An exposed strand edge, a hydrophobic patch and a run of acidic residues lie side by side at this site on a putative pterin-4-alpha-carbinolamine dehydratase. One surface of an 89-residue minibinder has to accommodate all three. The structures and binding outcomes here are computer predictions, not measurements.

Target: MDFSQKRCVPCEGGIPKMTAAQVEESLRSLDGWDARLDATQLHKHYRFKDFPQAIAFVNAMAALAEDEGHHPDFCVHYSAVDVTLWTHAIGGLSENDFILAAKLDRLPASRA

Starting binder: GRSSFFTIDFFEADRDDGRLDEYLLFRNPDGTVAELVNLDRIRRPEIREFRYRYRNRRGRYLETIRVRISRDDDGYPDLRFNIQRRRLN

Modelled complex:
């Protein structure tokens, strides 16, 4: 499945989080993302040439997250950015997390 | 949608004392300056918080962006972002 072709929808709860098997299967359509915390979070480490390029990625990521209505947590460590995705309303992973992960990797600014 | 998230610019600037300092410039979604942070004056972790109210057909929302600004053990910038969105009504 190509998650980058889909759109995030509001998750108000009442939907079960993805199982570890569903997460493992969905991860095959992503590049460089890891499942963490017993398959309840996705994580990717991005490396950039320098700090300005890491910040450019943060700005592009922020614009994408606003457009989708779904937001990551992230840290900037000089020229590196660690991105964590999960759906707080369900305490785990939803399809939205995979949609955003796939779209993040399509951003021109995501290339190291 | 649009560019309705805050933005960050990094730059170095010469002070009147002839030294180059590193800066982070945070801008509001409308492009105005929200905060200017001199990274060379960060001695211990500092928190900045930005709050943006908006309205759509589902109600009013408060978006809170917390940024922990520090330098790592090697002296490089370290920024940690947590973003929360809360419905007001």
């Amino acid at each position: 499945m190509d998650f980058s072709q889909k759109r995030c929808v509001p998750c108000e709860g009442g939907i079960p989080k993805m199982t570890a098997a569903q997460v493992e299967e969905s991860l095959r359509s992503l590049d460089g993302w890891d499942a963490r915390l017993d398959a309840t979070q996705l994580h990717k480490h991005y490396r950039f040439k320098d700090f300005p390029q890491a910040i450019a990625f943060v700005n592009a990521m922020a614009a994408l997250a606003e457009d989708e209505g779904h937001h990551p947590d992230f840290c900037v460590h000089y020229s590196a950015v660690d991105v964590t995705l999960w759906t707080h309303a369900i305490g785990g992973l939803s399809e939205n997390d995979f949609i955003l992960a796939a779209k993040l990797d399509r951003l021109p600014a995501s290339r190291a | 949608g649009r560019s309705s998230f805050f933005t960050i610019d990094f730059f170095e600037a010469d002070r009147d004392d002839g030294r180059l300092d590193e800066y982070l410039l945070f801008r509001n979604p409308d492009g105005t300056v929200a905060e200017l942070v001199n990274l060379d004056r960060i001695r211990r972790p500092e928190i900045r918080e930005f709050r943006y109210r908006y309205r759509n057909r589902r109600g009013r929302y408060l978006e809170t962006i917390r940024v922990r600004i520090s330098r790592d053990d090697d002296g490089y910038p370290d920024l940690r972002f947590n973003i929360q969105r809360r419905r007001l009504n």

Target residues are always identified as such; all others belong to the binder. Initially, binder strand 6 pairs with the backbone of target Phe74, Val76 and Tyr78, while strand 1 meets the target helix carrying Phe51, Ile55 and Asn59.

## Trial 1: Along strand 6

Tyr76Met, Pro77Phe, Leu79Phe and Phe81Met replace side chains that together cover target Phe51, Phe74, Val76 and Tyr78. This binder is predicted to bind more loosely, so the starting design stays. No reliable bound arrangement emerges, leaving the cause unclear.

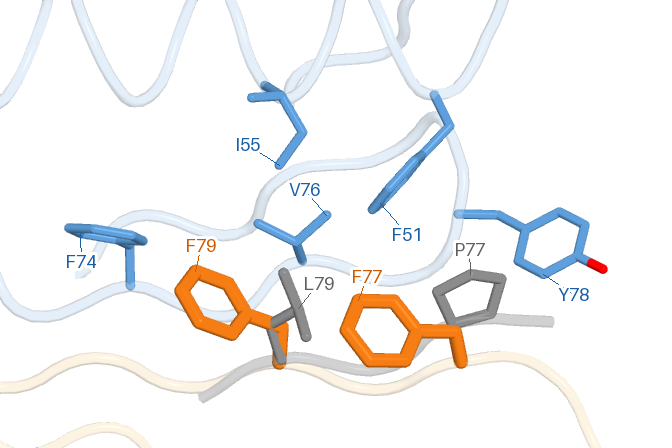
Leu79Phe and Pro77Phe near target Phe51, Val76 and Tyr78, with old side chains gray, new ones orange and target residues blue. Throughout, dashed lines are the polar contacts of just the one model drawn; a bond that most other predictions lack is treated as absent in the text.

## Trial 2: Position 8

Ile8Val shortens a residue that rests on target Ile55 and hydrogen-bonds through its backbone to target Asn59. It hardly moves predicted binding and is not kept. The packing disappears but the backbone bond survives, suggesting that the extra carbon contributes little.

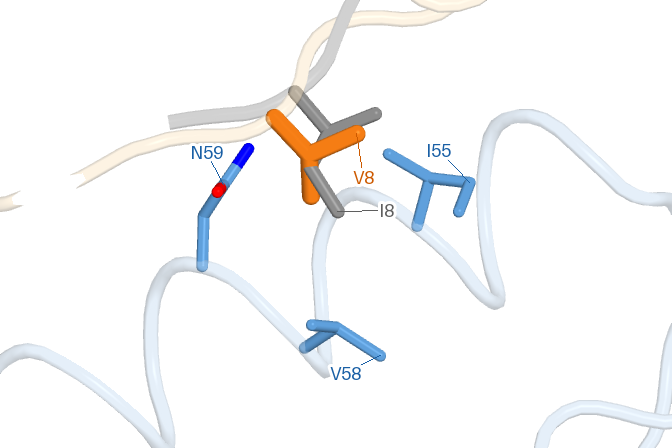
Ile8Val beside target Ile55, Val58 and Asn59.

## Trial 3: Position 78

Asp78Asn neutralizes a hydrogen-bond partner of target His77. The modelled variant seems no different as a binder and is set aside. Asparagine makes the same bond, so the charge is probably unnecessary.

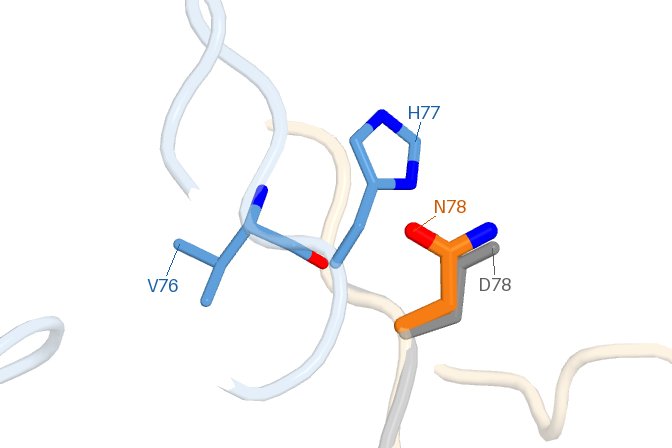
Asp78Asn beside target Val76 and His77.

## Trial 4: Position 47

Ile47Asp puts an acid at a strand 4 position with no stable target contact. Once it is introduced, the predicted interaction strengthens, making this the best design so far. Aspartate has no lasting contact either, so the interface does not explain the gain.

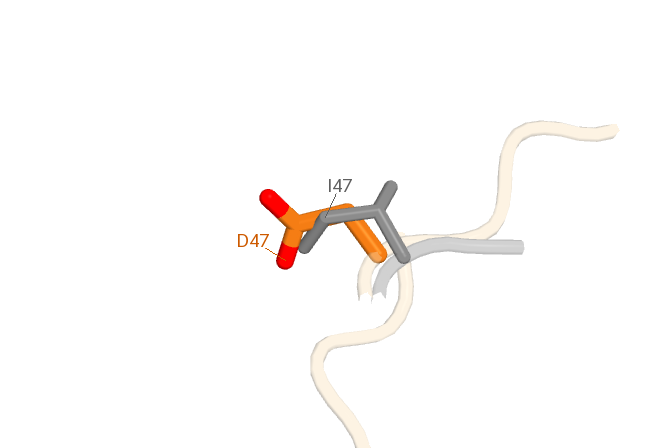
Ile47Asp, with no target residue near enough to show.

## Trial 5: Position 63

Glu63Tyr replaces a strand 5 acid that hydrogen-bonds to target His71 and lies close to target Glu66. The predicted complex is much tighter, and the mutation is kept. Tyrosine hydrogen-bonds to target Glu66, and Phe6 settles against target Ala62. The likely benefit is that repulsion between carboxylates gives way to a neutral donor pairing with an acid.

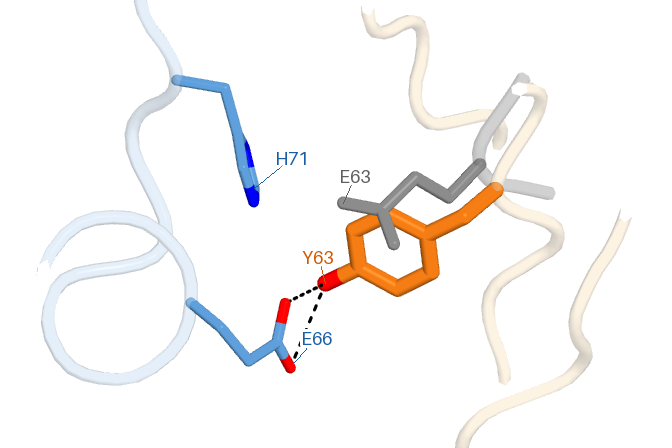
Glu63Tyr beside target Glu66 and His71.

## Trial 6: Strands 1 and 4

Ile8Val, beside target Ile55 and Asn59, returns with Arg48Tyr, Tyr52Phe and Arg53Glu, at positions lacking stable target contacts. Predicted binding improves, and all four are carried forward. Valine now retains isoleucine's contacts, while Phe81 reaches target Val58 and Ile83 meets target Phe74. Better seating of strand 6 may contribute, but no single mutation can be credited.

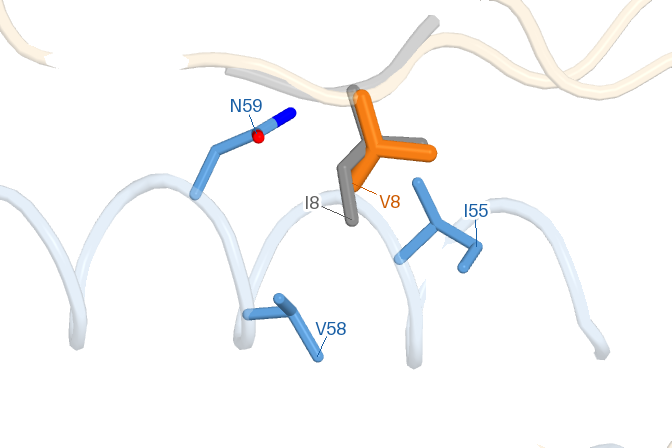
Ile8Val with target Ile55, Val58 and Asn59.

## Trial 7: Positions 6, 56, 76 and 81

Phe6Met, Asn56His, Tyr76Arg and Phe81Trp alter residues touching target Ala62, Glu66, Tyr78 and the Val58/Phe74 pair, respectively. This binder is predicted to bind far more loosely than the best design so far and is dropped. Tryptophan and arginine keep their partners, but Met6 disengages and Tyr63 loses its bond to target Glu66. The bulkier tryptophan may shift the fit, though its effect is not isolated.

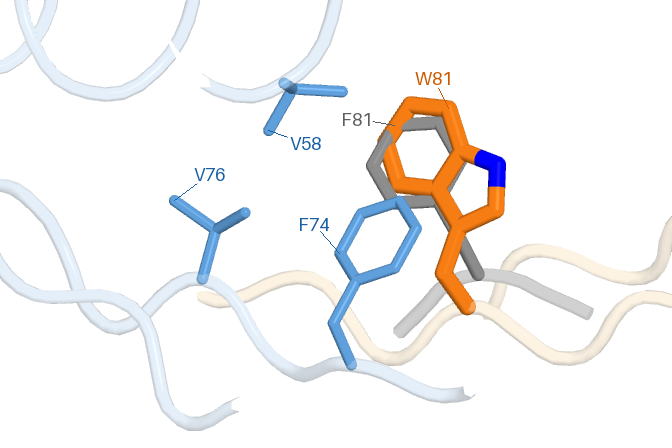
Phe81Trp among target Val58, Phe74 and Val76.

## Trial 8: Position 53

Glu53Phe exchanges an acid for a ring on strand 4, at a position without steady target contact. It leaves predicted binding about level and is not kept. The ring finds no target partner either, which probably explains the indifference.

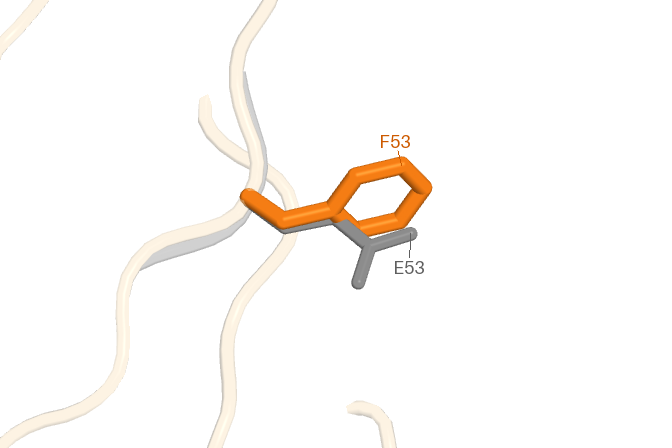
Glu53Phe, with no target residue close enough to draw.

## Trial 9: Positions 10, 63, 76 and 82

Phe10Met, Tyr63His and Tyr76Ile replace rings lying on target Phe51/Pro52, Glu66 and Tyr78, while Asn82Arg changes a residue grazing target Asp73. The modelled variant seems a much weaker binder and is discarded. Met10 and Ile76 keep their partners, and Arg82 remains marginal. His63 bonds to target Glu66 without packing against it, and Pro77 and Phe81 also lose packing. A generally looser fit may be responsible.

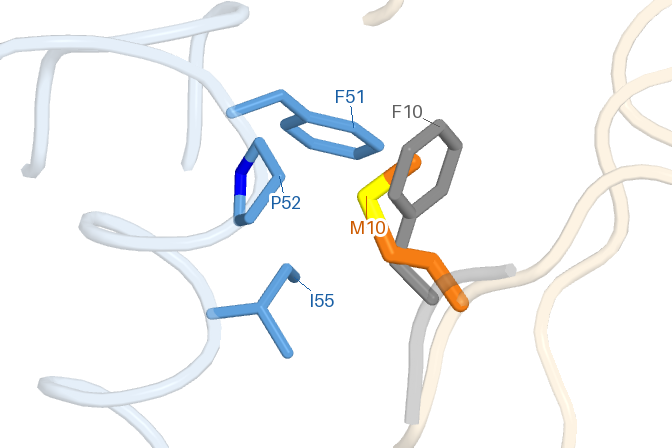
Phe10Met beside target Phe51, Pro52 and Ile55.

## Trial 10: Position 81

Phe81Leu removes the strand 6 ring that contacts target Val58 and Phe74. Once it is introduced, the predicted interaction weakens, so phenylalanine stays. Leucine preserves packing and backbone pairing with target Phe74 but misses target Val58, and Ile83 loses contact with target Phe74. Hydrophobicity alone seems insufficient without the ring's reach and shape.

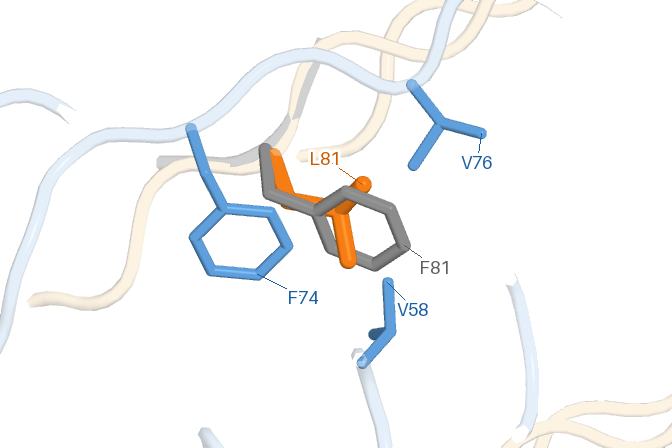
Phe81Leu among target Val58, Phe74 and Val76.

## Trial 11: Strand 6 and the tail

Tyr76Arg and Pro77Tyr change residues on target Tyr78, with proline also touching target Phe51. Arg80Glu alters a neighbour of target Cys75, and Asn89Arg the unengaged tail. The predicted complex is essentially no different, and none is kept. Packing and backbone pairing persist, suggesting that these positions accept varied side chains, even a charge reversal.

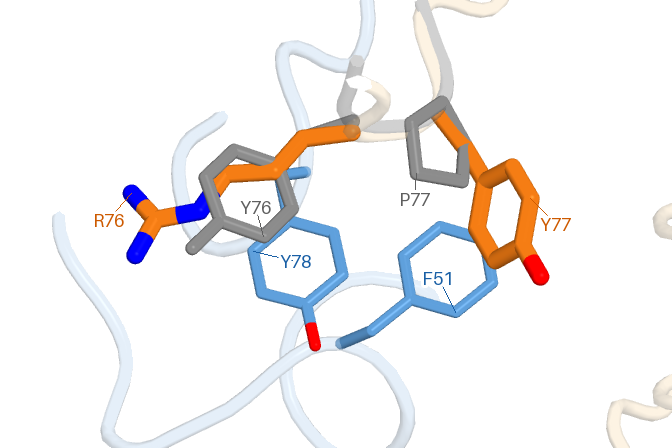
Pro77Tyr and Tyr76Arg beside target Phe51 and Tyr78.

## Trial 12: Position 57

Arg57Lys alters a loop residue near target Arg7 that forms a salt bridge with target Asp67 and bonds to its backbone. Predicted binding holds steady, and arginine stays. Lysine makes no lasting contact, so the bridge may be worth little, or its loss may be offset by reduced repulsion from target Arg7.

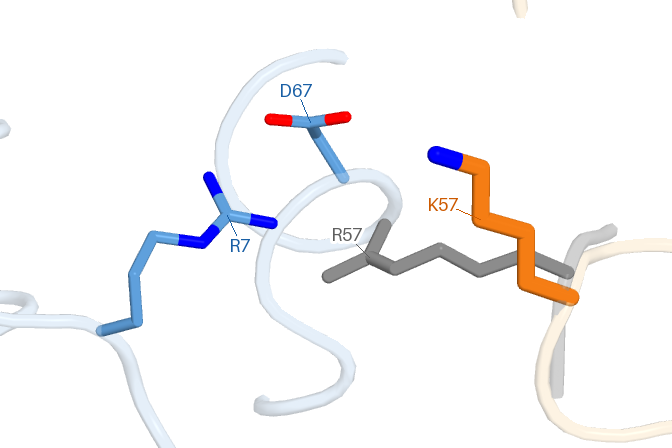
Arg57Lys near target Arg7 and Asp67.

## Trial 13: Position 76

Tyr76Phe removes the hydroxyl from a ring resting on target Tyr78. This binder is predicted to bind much like the best design so far and is not adopted. Phenylalanine keeps that contact, so the hydroxyl appears dispensable.

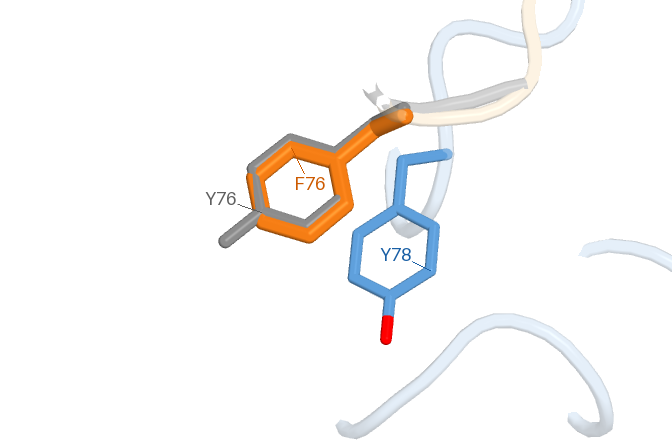
Tyr76Phe beside target Tyr78.

## Trial 14: Position 85

Arg85His replaces a strand 6 residue bonded to the backbone of target Gly69. It scarcely moves predicted binding and is set aside. Histidine only brushes target His71, while Arg58 gains a salt bridge with target Glu66. Either the original bond is minor or the rearranged loop may compensate.

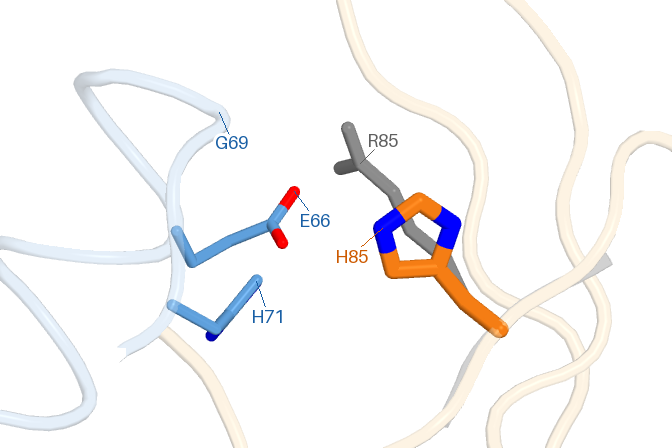
Arg85His near target Glu66, Gly69 and His71.

## Trial 15: Positions 6, 24, 56 and 58

Phe6Leu and Leu24Val shrink residues on target Ala62 and Phe51. Asn56Ser and Arg58Tyr replace hydrogen-bond partners of target Glu66 and the target backbone from Glu66 to Glu68. The modelled variant seems a far weaker binder and is dropped. The smaller hydrophobes keep their partners, but Ser56 barely reaches target Glu66, and Tyr58, despite new packing, retains backbone bonding only to target Glu68. A thinner polar network is a plausible cause.

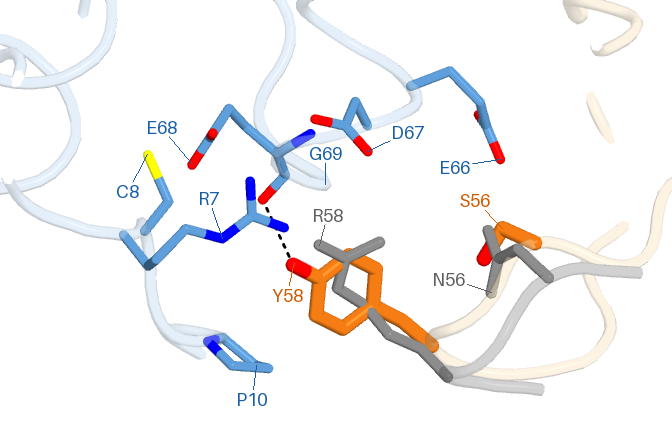
Arg58Tyr and Asn56Ser near target Pro10, Glu66, Asp67, Glu68 and Gly69.

## Trial 16: Position 6

Phe6Trp enlarges a loop residue lying against target Ala62. Once it is introduced, the predicted interaction persists largely unaltered, and phenylalanine stays. Tryptophan also reaches target Phe74, but Phe81 loses target Val58, so gains and losses may cancel.

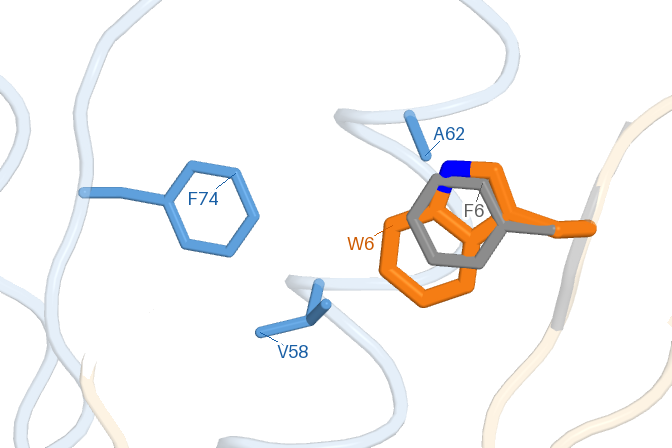
Phe6Trp near target Val58, Ala62 and Phe74.

## Trial 17: Position 9

Asp9His changes a strand 1 residue that only skims target Asn59. The predicted complex is far weaker, so aspartate remains. Histidine has no stable target contact, and Ile83 slips off target Phe74. These small changes do not explain so large a loss; aspartate might instead support the binder's own structure.

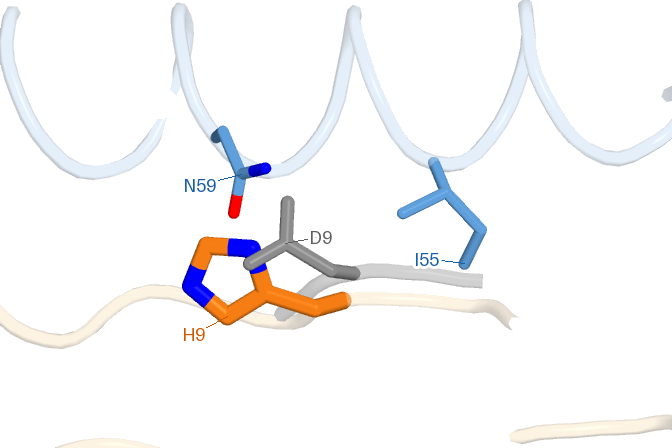
Asp9His near target Ile55 and Asn59.

## Trial 18: Position 78 again

Asp78His puts a ring in place of the acid bonded to target His77. Predicted binding holds steady, and the mutation is not kept. Histidine preserves the bond and adds packing against target Cys75 and His77. As with asparagine, a polar partner seems sufficient.

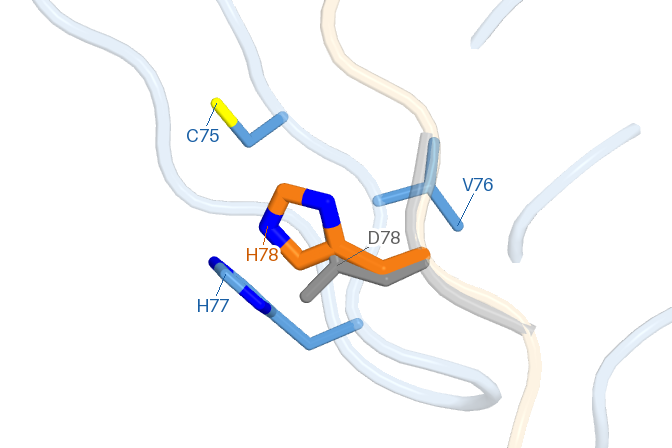
Asp78His beside target Cys75, Val76 and His77.

## Trial 19: Positions 5, 56, 58 and 79

Phe5Lys replaces a ring on target Ala62, Glu66 and His71. Asn56His and Arg58Asn alter partners of the target's acidic stretch, and Leu79Tyr enlarges a residue against target Phe51 and Val76. This binder is predicted to bind far more loosely and is discarded. Lost packing or crowding could contribute, but no dependable bound structure is available to tell.

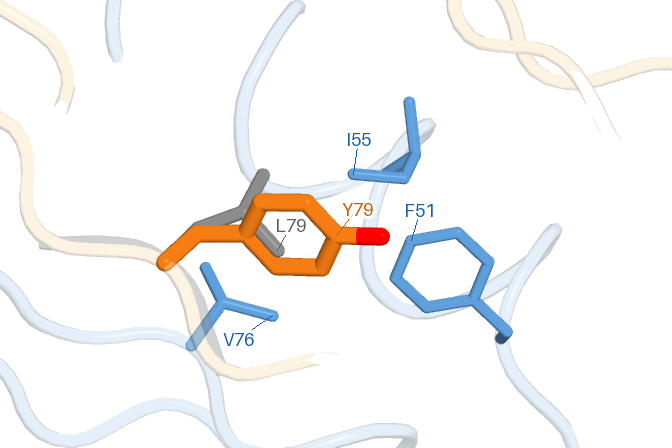
Leu79Tyr near target Phe51, Ile55 and Val76.

## What the target wants

The overall best design comes from trial 6 and carries Ile8Val, Ile47Asp, Arg48Tyr, Tyr52Phe, Arg53Glu and Glu63Tyr. It is predicted to bind far better than the start, through a confidently modelled interface.

Final binder: GRSSFFTVDFFEADRDDGRLDEYLLFRNPDGTVAELVNLDRIRRPEDYEFRFEYRNRRGRYLYTIRVRISRDDDGYPDLRFNIQRRRLN

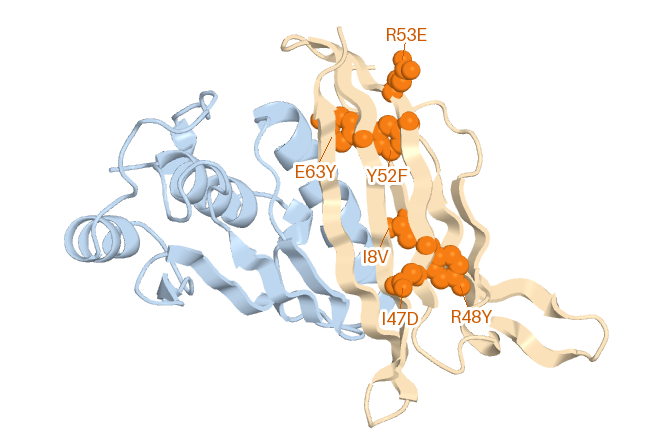
The final complex, with the target pale blue, the binder pale orange and side chains that differ from the start as orange spheres.

The predictions favor a strand whose backbone pairs with target Phe74, Val76 and Tyr78, supported by well-fitted hydrophobic side chains. Position 81 prefers phenylalanine, which spans target Val58 and Phe74, over leucine. Phe10, Leu24 and Leu79 cover target Phe51, and Phe5 and Phe6 cover target Ala62, although their individual importance is unresolved.

At the target's acidic stretch, the predictions favor hydrogen-bond donors, most clearly tyrosine at 63, accompanied by Asn56 and Arg58. They also favor aspartate at 9 and 47, for reasons the contacts do not reveal. Positions 6, 53, 57, 76, 78 and 85 tolerate the single substitutions tried.

The predictions argue against an acid facing target Glu66, histidine at 9, and simultaneous changes to several of the main packing and hydrogen-bonding residues.